The binder covers a mostly helical surface of a nucleotide pyrophosphohydrolase from Xanthomonadales. One part of this surface presents aromatic rings and arginines around a short loop, and another is lined with acidic side chains.

Target sequence: MDFSDLEKSALQLNALYEQLETLRYGRVWTTQELALGFVGDVGDLAKLIQAEAGVRTIDDHKAKLGHELSDCLWSILVLANKCGIDLEAEFVKNTREIAAHVAGELEGQTSTG

The starting binder, an antibody Fv: VH: QVQLQESGPGLVKPSETLSLTCTVSGFYGKRIYYHWVRQAPGKGLEWLGVIRDKVNTYYNTPFTSRLTISVDTSKNQFSLKLSSVTAADTAVYYCARVDVGMLVHWGQGTLVTVSS VL: EIVLTQSPDFQSVTPKEKVTITCRASQSVGKLLHWYQQKPDQSPKLLIKHASELVSGIPSRFSGSGSGTDFTLTINSLEAEDAATYYCQQHTIDSSTFGQGTKLEIK

A model of the two together, with the target as the first chain:
């Protein structure tokens, strides 16, 4: 399963949500509303990370952490699509640029010292 | 199976903040809507507001300056704060949950009296 | 703001009669209109969702119809336990309003 398969799965689920929202509430969630939902998920993720560290007590936190990470990924994939962003291309470009910069810093330390 | 229970003080002084908590015995999930509704004695139902996805809140227009609805997912609770109360805010306050299937669960209601 | 106006406000009715309650919306709500029953000292109970869809467990003597701005709740062959106050409600993703209520009493 590659990145495009994950994108398809996320978008298919989002399409099901939008059909349900239209039938039951007369409109779909806006991109802004989805972004706020993502902020809520990130907040819960942070609390689950605290539970992994023993700083906070949450029942069944290991399973909830896996679920919450999945929800966060779903949100990022859907938001990128709604904003017209090729997320795979942006991720690859950005990580390559950062790696080149960091590698250059490491070489500067060994070559001219 | 899903049960809701309102809790908080039954008496609040004018100009103070009314604070209620709804405890939900069911599990949180996506696309669940948590509402507050009130009913003054002898009057009809009045919708106050809703919170969904832990952060998205919408308030009935007369309450936008006084009302805050919030969630604490670790405690399975959502809360109502209504500031600057008057006798007109005396009512039975209900919490309610609407899930994906348009299944509606109501709390039992709690009477809050605003009196000196 | 969407205003829901019910008619009548109050009705005294005889058992086994057909009862009709109306709800008029100030602007179109499509089919997003729901009906509740509330008995004294009880929480509201959903009867009809999306104008005409009977909720599971609600007796078939209750039915709903309408779309847009004009909606009707019908009770065919009223029973004594149907004495209650009935509310229409519109509910969207970000708002809700209730009608003022219709009180039914049994003669």
């Amino acid at each position: 399963m590659d990145f495009s398969d994950l994108e398809k799965s996320a978008l298919q689920l989002n399409a099901l949500y939008e059909q349900l929202e239209t039938l039951r509430y007369g409109r779909v969630w806006t991109t802004q509303e989805l972004a706020l939902g993502f902020v809520g998920d990130v907040g819960d993720l942070a609390k689950l990370i605290q539970a992994e560290a023993g700083v906070r007590t949450i029942d069944d936190h290991k399973a909830k952490l896996g679920h919450e990470l999945s929800d966060c990924l779903w949100s990022i994939l859907v938001l990128a699509n709604k904003c017209g962003i090729d997320l795979e291309a942006e991720f690859v470009k950005n990580t390559r640029e950062i790696a080149a910069h960091v590698a250059g810093e490491l070489e500067g330390q060994t070559s001219t010292g | 199976q899903v049960q809701l229970q309102e809790s908080g003080p039954g008496l609040v002084k004018p100009s103070e903040t009314l604070s209620l908590t709804c405890t939900v015995s069911g599990f949180y999930g996506k696309r669940i809507y948590y509402h507050w509704v009130r009913q003054a004695p002898g009057k009809g139902l009045e919708w106050l507001g809703v919170i969904r996805d832990k952060v998205n809140t919408y308030y009935n227009t007369p309450f936008t300056s006084r009302l805050t609805i919030s969630v604490d997912t670790s405690k399975n609770q959502f809360s109502l704060k209504l500031s600057s109360v008057t006798a007109a805010d005396t009512a039975v306050y209900y919490c309610a949950r609407v899930d994906v299937g348009m299944l509606v669960h109501w709390g039992q209601g709690t009477l809050v009296t605003v009196s000196s | 703001e969407i205003v829901l106006t019910q008619s009548p406000d109050f009705q005294s009715v005889t058992p086994k009669e057909k009862v009709t309650i109306t709800c008029r919306a100030s602007q179109s709500v499509g089919k997003l209109l729901h009906w509740y029953q509330q008995k004294p000292d009880q929480s509201p109970k959903l009867l009809i969702k999306h104008a005409s869809e009977l909720v599971s467990g609600i007796p078939s003597r209750f039915s709903g119809s309408g779309s847009g701005t004009d909606f009707t709740l019908t009770i065919n062959s009223l029973e004594a336990e149907d004495a209650a106050t009935y509310y229409c409600q519109q509910h969207t993703i970000d708002s809700s309003t209730f009608g003022q209520g219709t009180k039914l009493e049994i003669k």

Every structure and binding outcome here is a computed prediction, with no experimental measurement behind it. Binder residues carry H: for the heavy chain or L: for the light chain, and target residues have no prefix. Numbering is sequential along each chain and follows no antibody scheme. Each trial mutates the incumbent, the best design so far.

## Trial 1: An acid in CDR-H1

The binder bearing H:Arg31→Glu is predicted to underperform the starting design. The arginine lies against Tyr17 and Trp29 and forms a salt bridge with Glu21. With glutamate, the binder cannot be placed reliably on the target. A likely reason is that attraction to Glu21 turns into repulsion. The arginine stays.

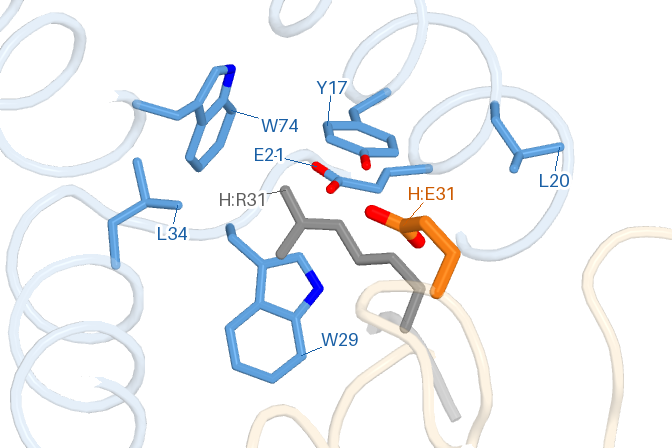
H:Arg31→Glu near Tyr17, Glu21 and Trp29, with the old side chain gray, the new one orange and target residues blue. Dashes in these pictures mark polar contacts in a single prediction; a bond that most other predictions lack is treated as absent in the text.

## Trial 2: An extra methyl in CDR-L3

Once L:Ser96→Thr is in the sequence, affinity is expected to be lower. The serine has no stable contact with the target, yet the variant lacks a dependable binding geometry. The contacts do not explain this result, and the mutation is dropped.

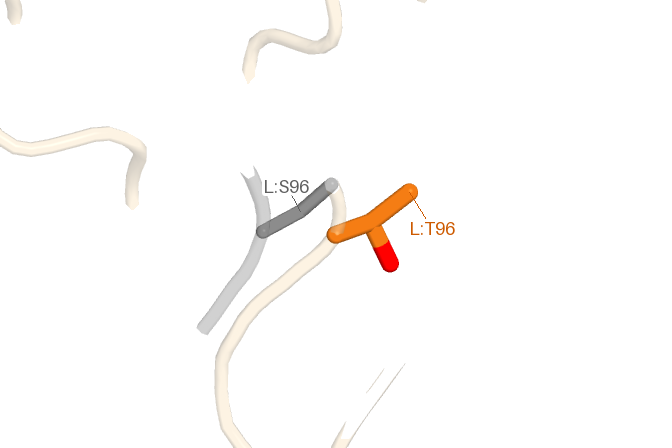
L:Ser96→Thr, with no target residue near enough to be drawn.

## Trial 3: Reversing a charge in CDR-H2

H:Arg52→Glu disfavors binding to the target in the model. The arginine rests on Trp29 and pairs with Glu33, but also sits near the positive Arg27. Glutamate might suit Arg27, but it would probably repel Glu33, and no convincing bound arrangement emerges. The starting design remains the incumbent.

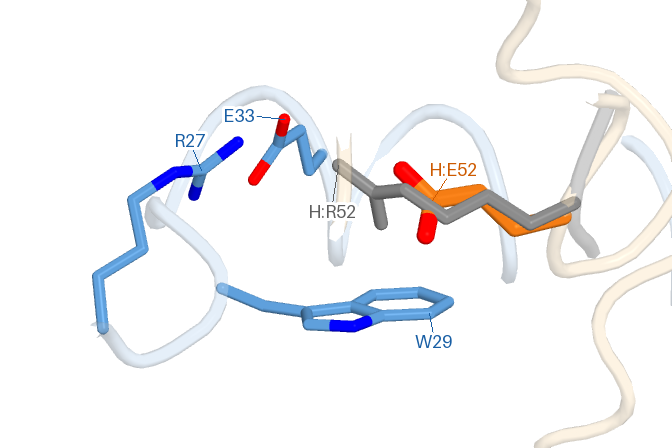
H:Arg52→Glu beside Arg27, Trp29 and Glu33.

## Trial 4: A ring in CDR-H1

H:Arg31→Tyr seems to leave predicted affinity about intact. Tyrosine keeps the packing against Tyr17 and Trp29, touches Glu21 without the former salt bridge, and adds a backbone hydrogen bond to Arg24. Elsewhere, H:Tyr33 gains a hydrogen bond to Glu21 and H:Arg52 settles against Glu33.

The salt bridge therefore appears replaceable when a large side chain preserves the packing and other contacts compensate. A tie does not displace the incumbent, so H:Arg31 is retained.

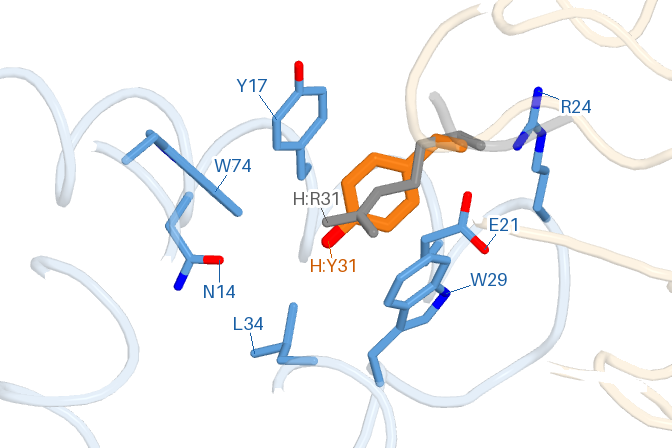
H:Arg31→Tyr among Tyr17, Glu21, Arg24 and Trp29.

## Trial 5: A nonpolar side chain in CDR-L3

The binder bearing L:His91→Leu is predicted to outperform the incumbent. Both side chains lie against Tyr25, and nonpolar leucine may be a better partner for that ring than the more polar histidine.

The surroundings also adjust. The backbone of H:Asp99 now hydrogen-bonds to Tyr25, and L:His50 bonds to the backbone of Arg24. H:Val100 loses its backbone hydrogen bond to Arg24, while L:Lys49 comes near that residue's like charge. The benefit may lie partly in this rearrangement. L:Leu91 is carried forward.

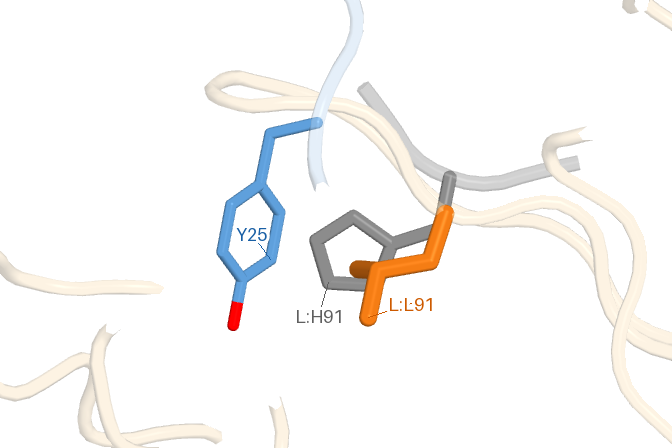
L:His91→Leu next to Tyr25.

## Trial 6: Changes across CDR-H2 and CDR-L3

Once H:Lys54→Gly/H:Asn56→Ile/L:Leu91→Glu is in the sequence, computed affinity is far lower. In the incumbent, H:Lys54 lies over Gly40 and Asp44 and forms salt bridges with Asp41, Asp44 and Glu68. H:Asn56 hydrogen-bonds to the Glu33 backbone and touches Glu33 and Leu36, while L:Leu91 meets Tyr25.

The variant has no trustworthy placement. Glycine cannot form salt bridges, isoleucine lacks the hydrogen-bonding amide, and glutamate brings charge to a packing site. Any of these could hurt, and their effects cannot be separated here. All are discarded.

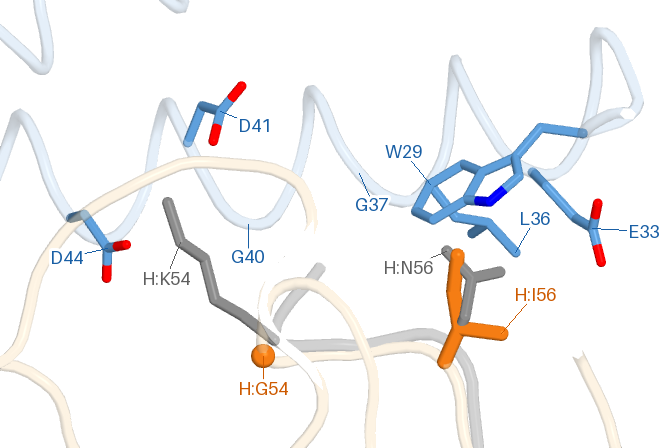
H:Lys54→Gly/H:Asn56→Ile near Glu33, Leu36, Gly40, Asp41 and Asp44.

## Trial 7: A ring in CDR-H3

H:Met102→Phe is predicted to favor binding to the target. Methionine only grazes Tyr25, whereas phenylalanine lies against both Tyr25 and Arg24. Its broad, rigid ring plausibly fits these neighbors better than a flexible chain does. Although L:Ile93 loses contact with Trp29, the variant becomes the incumbent.

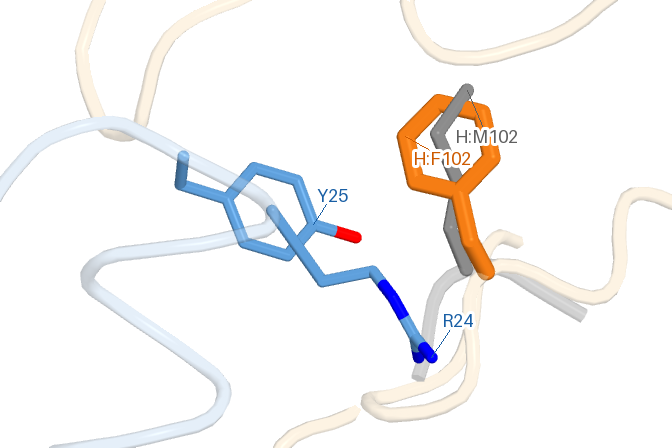
H:Met102→Phe beside Arg24 and Tyr25.

## Trial 8: A different base in CDR-H2

H:Arg52→Lys seems to enhance modelled affinity. Lysine keeps the Trp29 contact and the Glu33 salt bridge, remains near Arg27, and now also packs against Glu33. Its compact charged tip may fit this space more easily than arginine's wide guanidinium group. The mutation is kept.

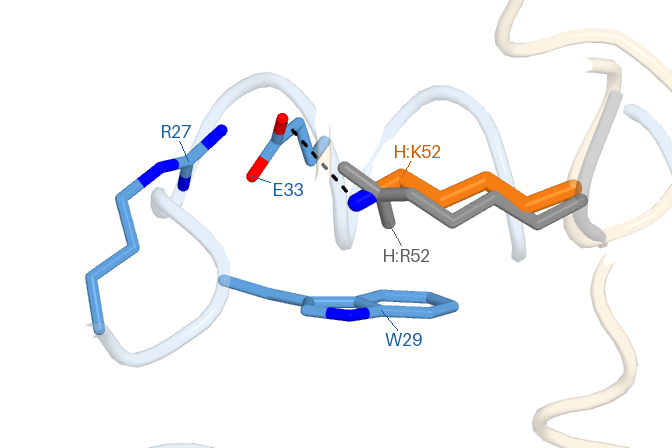
H:Arg52→Lys with Arg27, Trp29 and Glu33.

## Trial 9: A shorter side chain in CDR-H1

The binder bearing H:Arg31→Val is predicted to underperform the incumbent by a wide margin. Valine still touches Tyr17 but loses both the Trp29 packing and the Glu21 salt bridge. Since uncharged tyrosine reaches all these residues and is tolerated, valine's problem is probably its short reach. H:Arg31 stays.

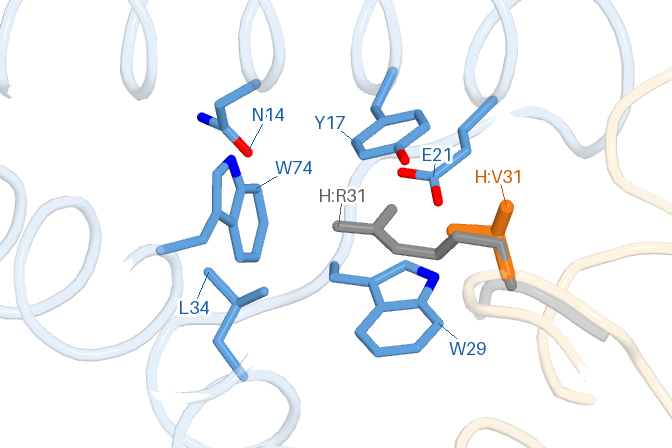
H:Arg31→Val near Tyr17, Glu21 and Trp29.

## Trial 10: Changes across CDR-H3 and CDR-L3

Once H:Leu103→Glu/L:Ile93→Leu/L:Ser95→Thr is in the sequence, affinity is expected to be higher. L:Leu93 keeps isoleucine's contacts with Tyr25 and Arg27 and extends to Val28. The other two positions have no consistent target contact before or after. Meanwhile, H:Tyr33 loses a hydrogen bond to Glu21, and H:Lys52 no longer packs against Glu33.

The Val28 contact is the visible gain, but indirect effects on loop shape or charge could matter as much, so no single mutation earns the credit. All three enter the incumbent.

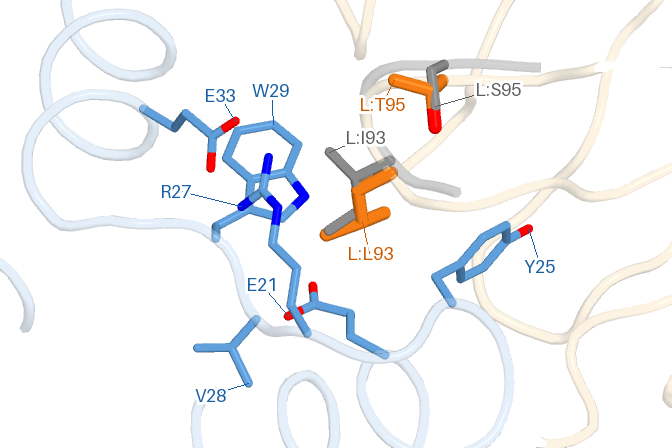
L:Ile93→Leu/L:Ser95→Thr, shown with Tyr25, Arg27, Val28 and Trp29.

## Trial 11: Removing a charge in CDR-H2

H:Lys52→Leu favors binding to the target in the model. Leucine keeps the packing against Trp29, while both the Glu33 salt bridge and the like-charge encounter with Arg27 disappear. L:Leu93 also loses its contact with Val28.

Between a basic and an acidic target residue, either charge has an unfavorable neighbor, and burying a charge also costs it contact with water. A neutral side chain may avoid both penalties, which would outweigh the lost salt bridge. H:Leu52 is carried forward.

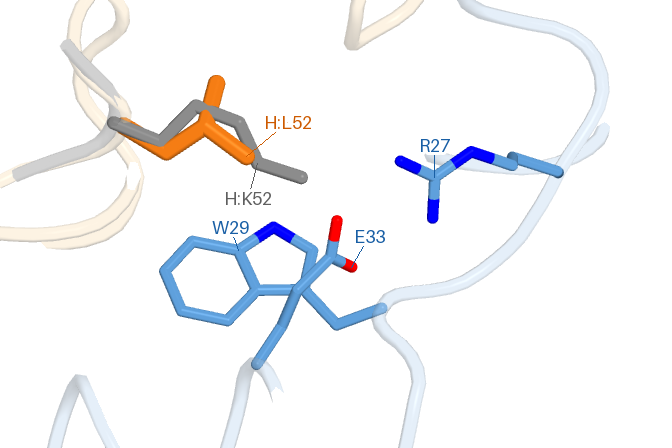
H:Lys52→Leu beside Arg27, Trp29 and Glu33.

## Trial 12: Valine in a new background

H:Arg31→Val, applied to the updated incumbent, seems to diminish predicted affinity sharply. The incumbent's arginine still engages Tyr17, Trp29 and Glu21, and this time the valine variant yields no reliable complex. The intervening mutations apparently do not relieve the need for a long side chain here, and the incumbent stands.

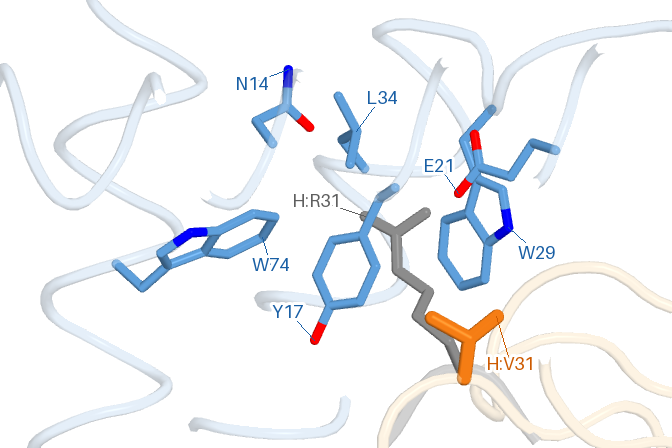
H:Arg31→Val laid onto the earlier design's pose, near Tyr17, Glu21 and Trp29.

## Trial 13: A positive charge in CDR-L3

The binder bearing L:Leu93→Arg is predicted to fall far short of the incumbent. Arginine keeps leucine's contacts with Tyr25 and Arg27, and adds packing against Trp29, a salt bridge with Glu33 and a backbone-to-backbone hydrogen bond with Tyr25. H:Val100 also gains contact with Glu21.

However, the new charge sits close to Arg27, and H:Tyr33 loses its packing against Trp29. Repulsion and disturbed aromatic packing may outweigh the gains, since added contacts need not make a better interface. L:Leu93 stays.

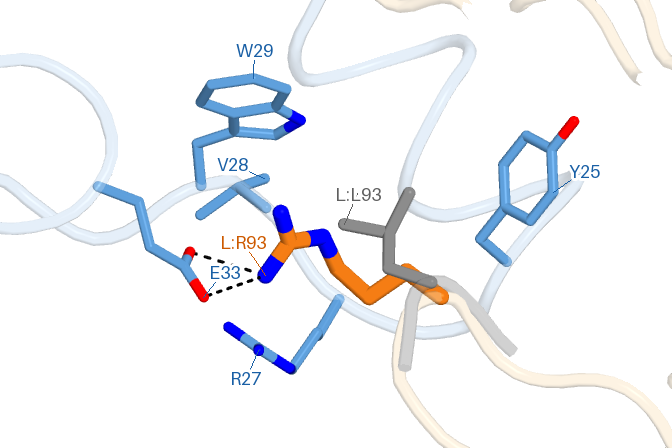
L:Leu93→Arg among Tyr25, Arg27, Trp29 and Glu33.

## Trial 14: Moving a branch in CDR-H2

Once H:Leu52→Ile is in the sequence, computed affinity is lower. Both isomers touch Trp29, but with isoleucine, H:Tyr33 no longer packs against that ring. L:Leu93 trades its Tyr25 packing for a backbone-to-backbone hydrogen bond, and H:Asp72 gains a salt bridge with Lys47.

Isoleucine branches closer to the backbone, which may unsettle the neighboring packing. Shape thus appears to matter as well as hydrophobicity, and leucine is retained.

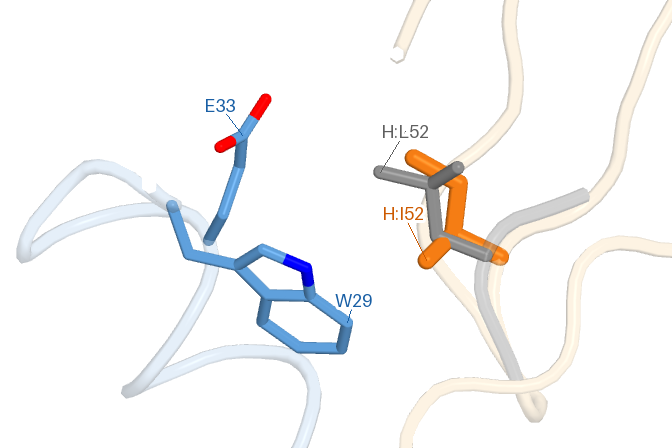
H:Leu52→Ile next to Trp29 and Glu33.

## Trial 15: A longer side chain in CDR-H2

H:Asn56→Arg is predicted to disfavor binding to the target. Arginine keeps the Leu36 contact but loses asparagine's packing against Glu33 and the hydrogen bond to its backbone, and forms no salt bridge there in return. Elsewhere, H:Asp72 pairs with Lys47 and H:Val100 meets Tyr17. The short amide probably has a geometry that the longer side chain cannot reproduce, and it stays.

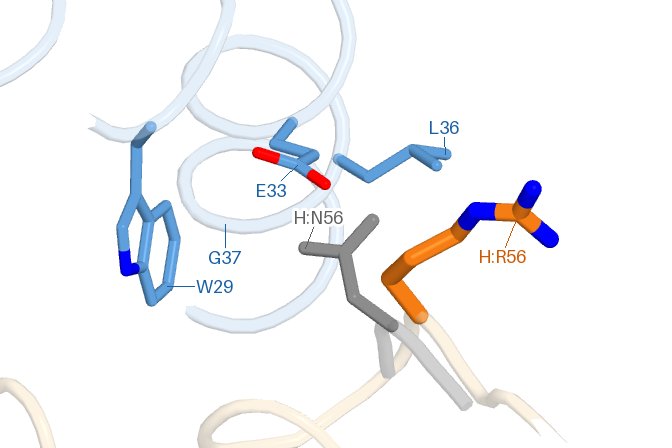
H:Asn56→Arg near Trp29, Glu33, Leu36 and Gly37.

## The resulting design

The best design is the incumbent from trial 11, which carries H:Arg52→Leu/H:Met102→Phe/H:Leu103→Glu/L:His91→Leu/L:Ile93→Leu/L:Ser95→Thr. It is predicted to bind far better than the starting design, and its interface is modelled with confidence.

Its sequence: VH: QVQLQESGPGLVKPSETLSLTCTVSGFYGKRIYYHWVRQAPGKGLEWLGVILDKVNTYYNTPFTSRLTISVDTSKNQFSLKLSSVTAADTAVYYCARVDVGFEVHWGQGTLVTVSS VL: EIVLTQSPDFQSVTPKEKVTITCRASQSVGKLLHWYQQKPDQSPKLLIKHASELVSGIPSRFSGSGSGTDFTLTINSLEAEDAATYYCQQLTLDTSTFGQGTKLEIK

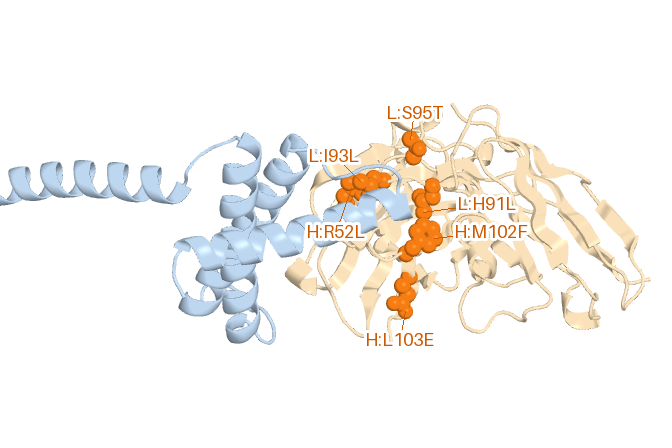
The whole final complex, with the target pale blue, the binder pale orange and side chains that differ from the start as orange spheres.

## What this target wants

Around Arg24, Tyr25 and Trp29, the predictions favor well-shaped nonpolar side chains: H:Phe102 against Arg24 and Tyr25, H:Leu52 against Trp29, and L:Leu93 against Tyr25 and Arg27. Leucine is also preferred to histidine at L:91, although its Tyr25 contact is not evident in the final model. H:31 calls for a side chain that spans Tyr17, Glu21 and Trp29, as arginine and tyrosine both do.

Polar contacts surround this core. H:Asn56 bonds to the Glu33 backbone, and H:Lys54, mutated only in combination, pairs with Asp41, Asp44 and Glu68. The final model also pairs H:Lys30 with Asp41, L:Glu53 with Arg24 and L:Asp94 with Arg27, and places H:Tyr33 against Tyr25 and Trp29, though these positions are untested.

The predictions argue against valine at H:31, glutamate at H:31 or H:52, and arginine at H:56 or L:93. Near Arg27, they favor neutral packing over a positive charge, even one that reaches Glu33. Conservative mutations also need checking, since both H:Leu52→Ile and L:Ser96→Thr lower predicted affinity.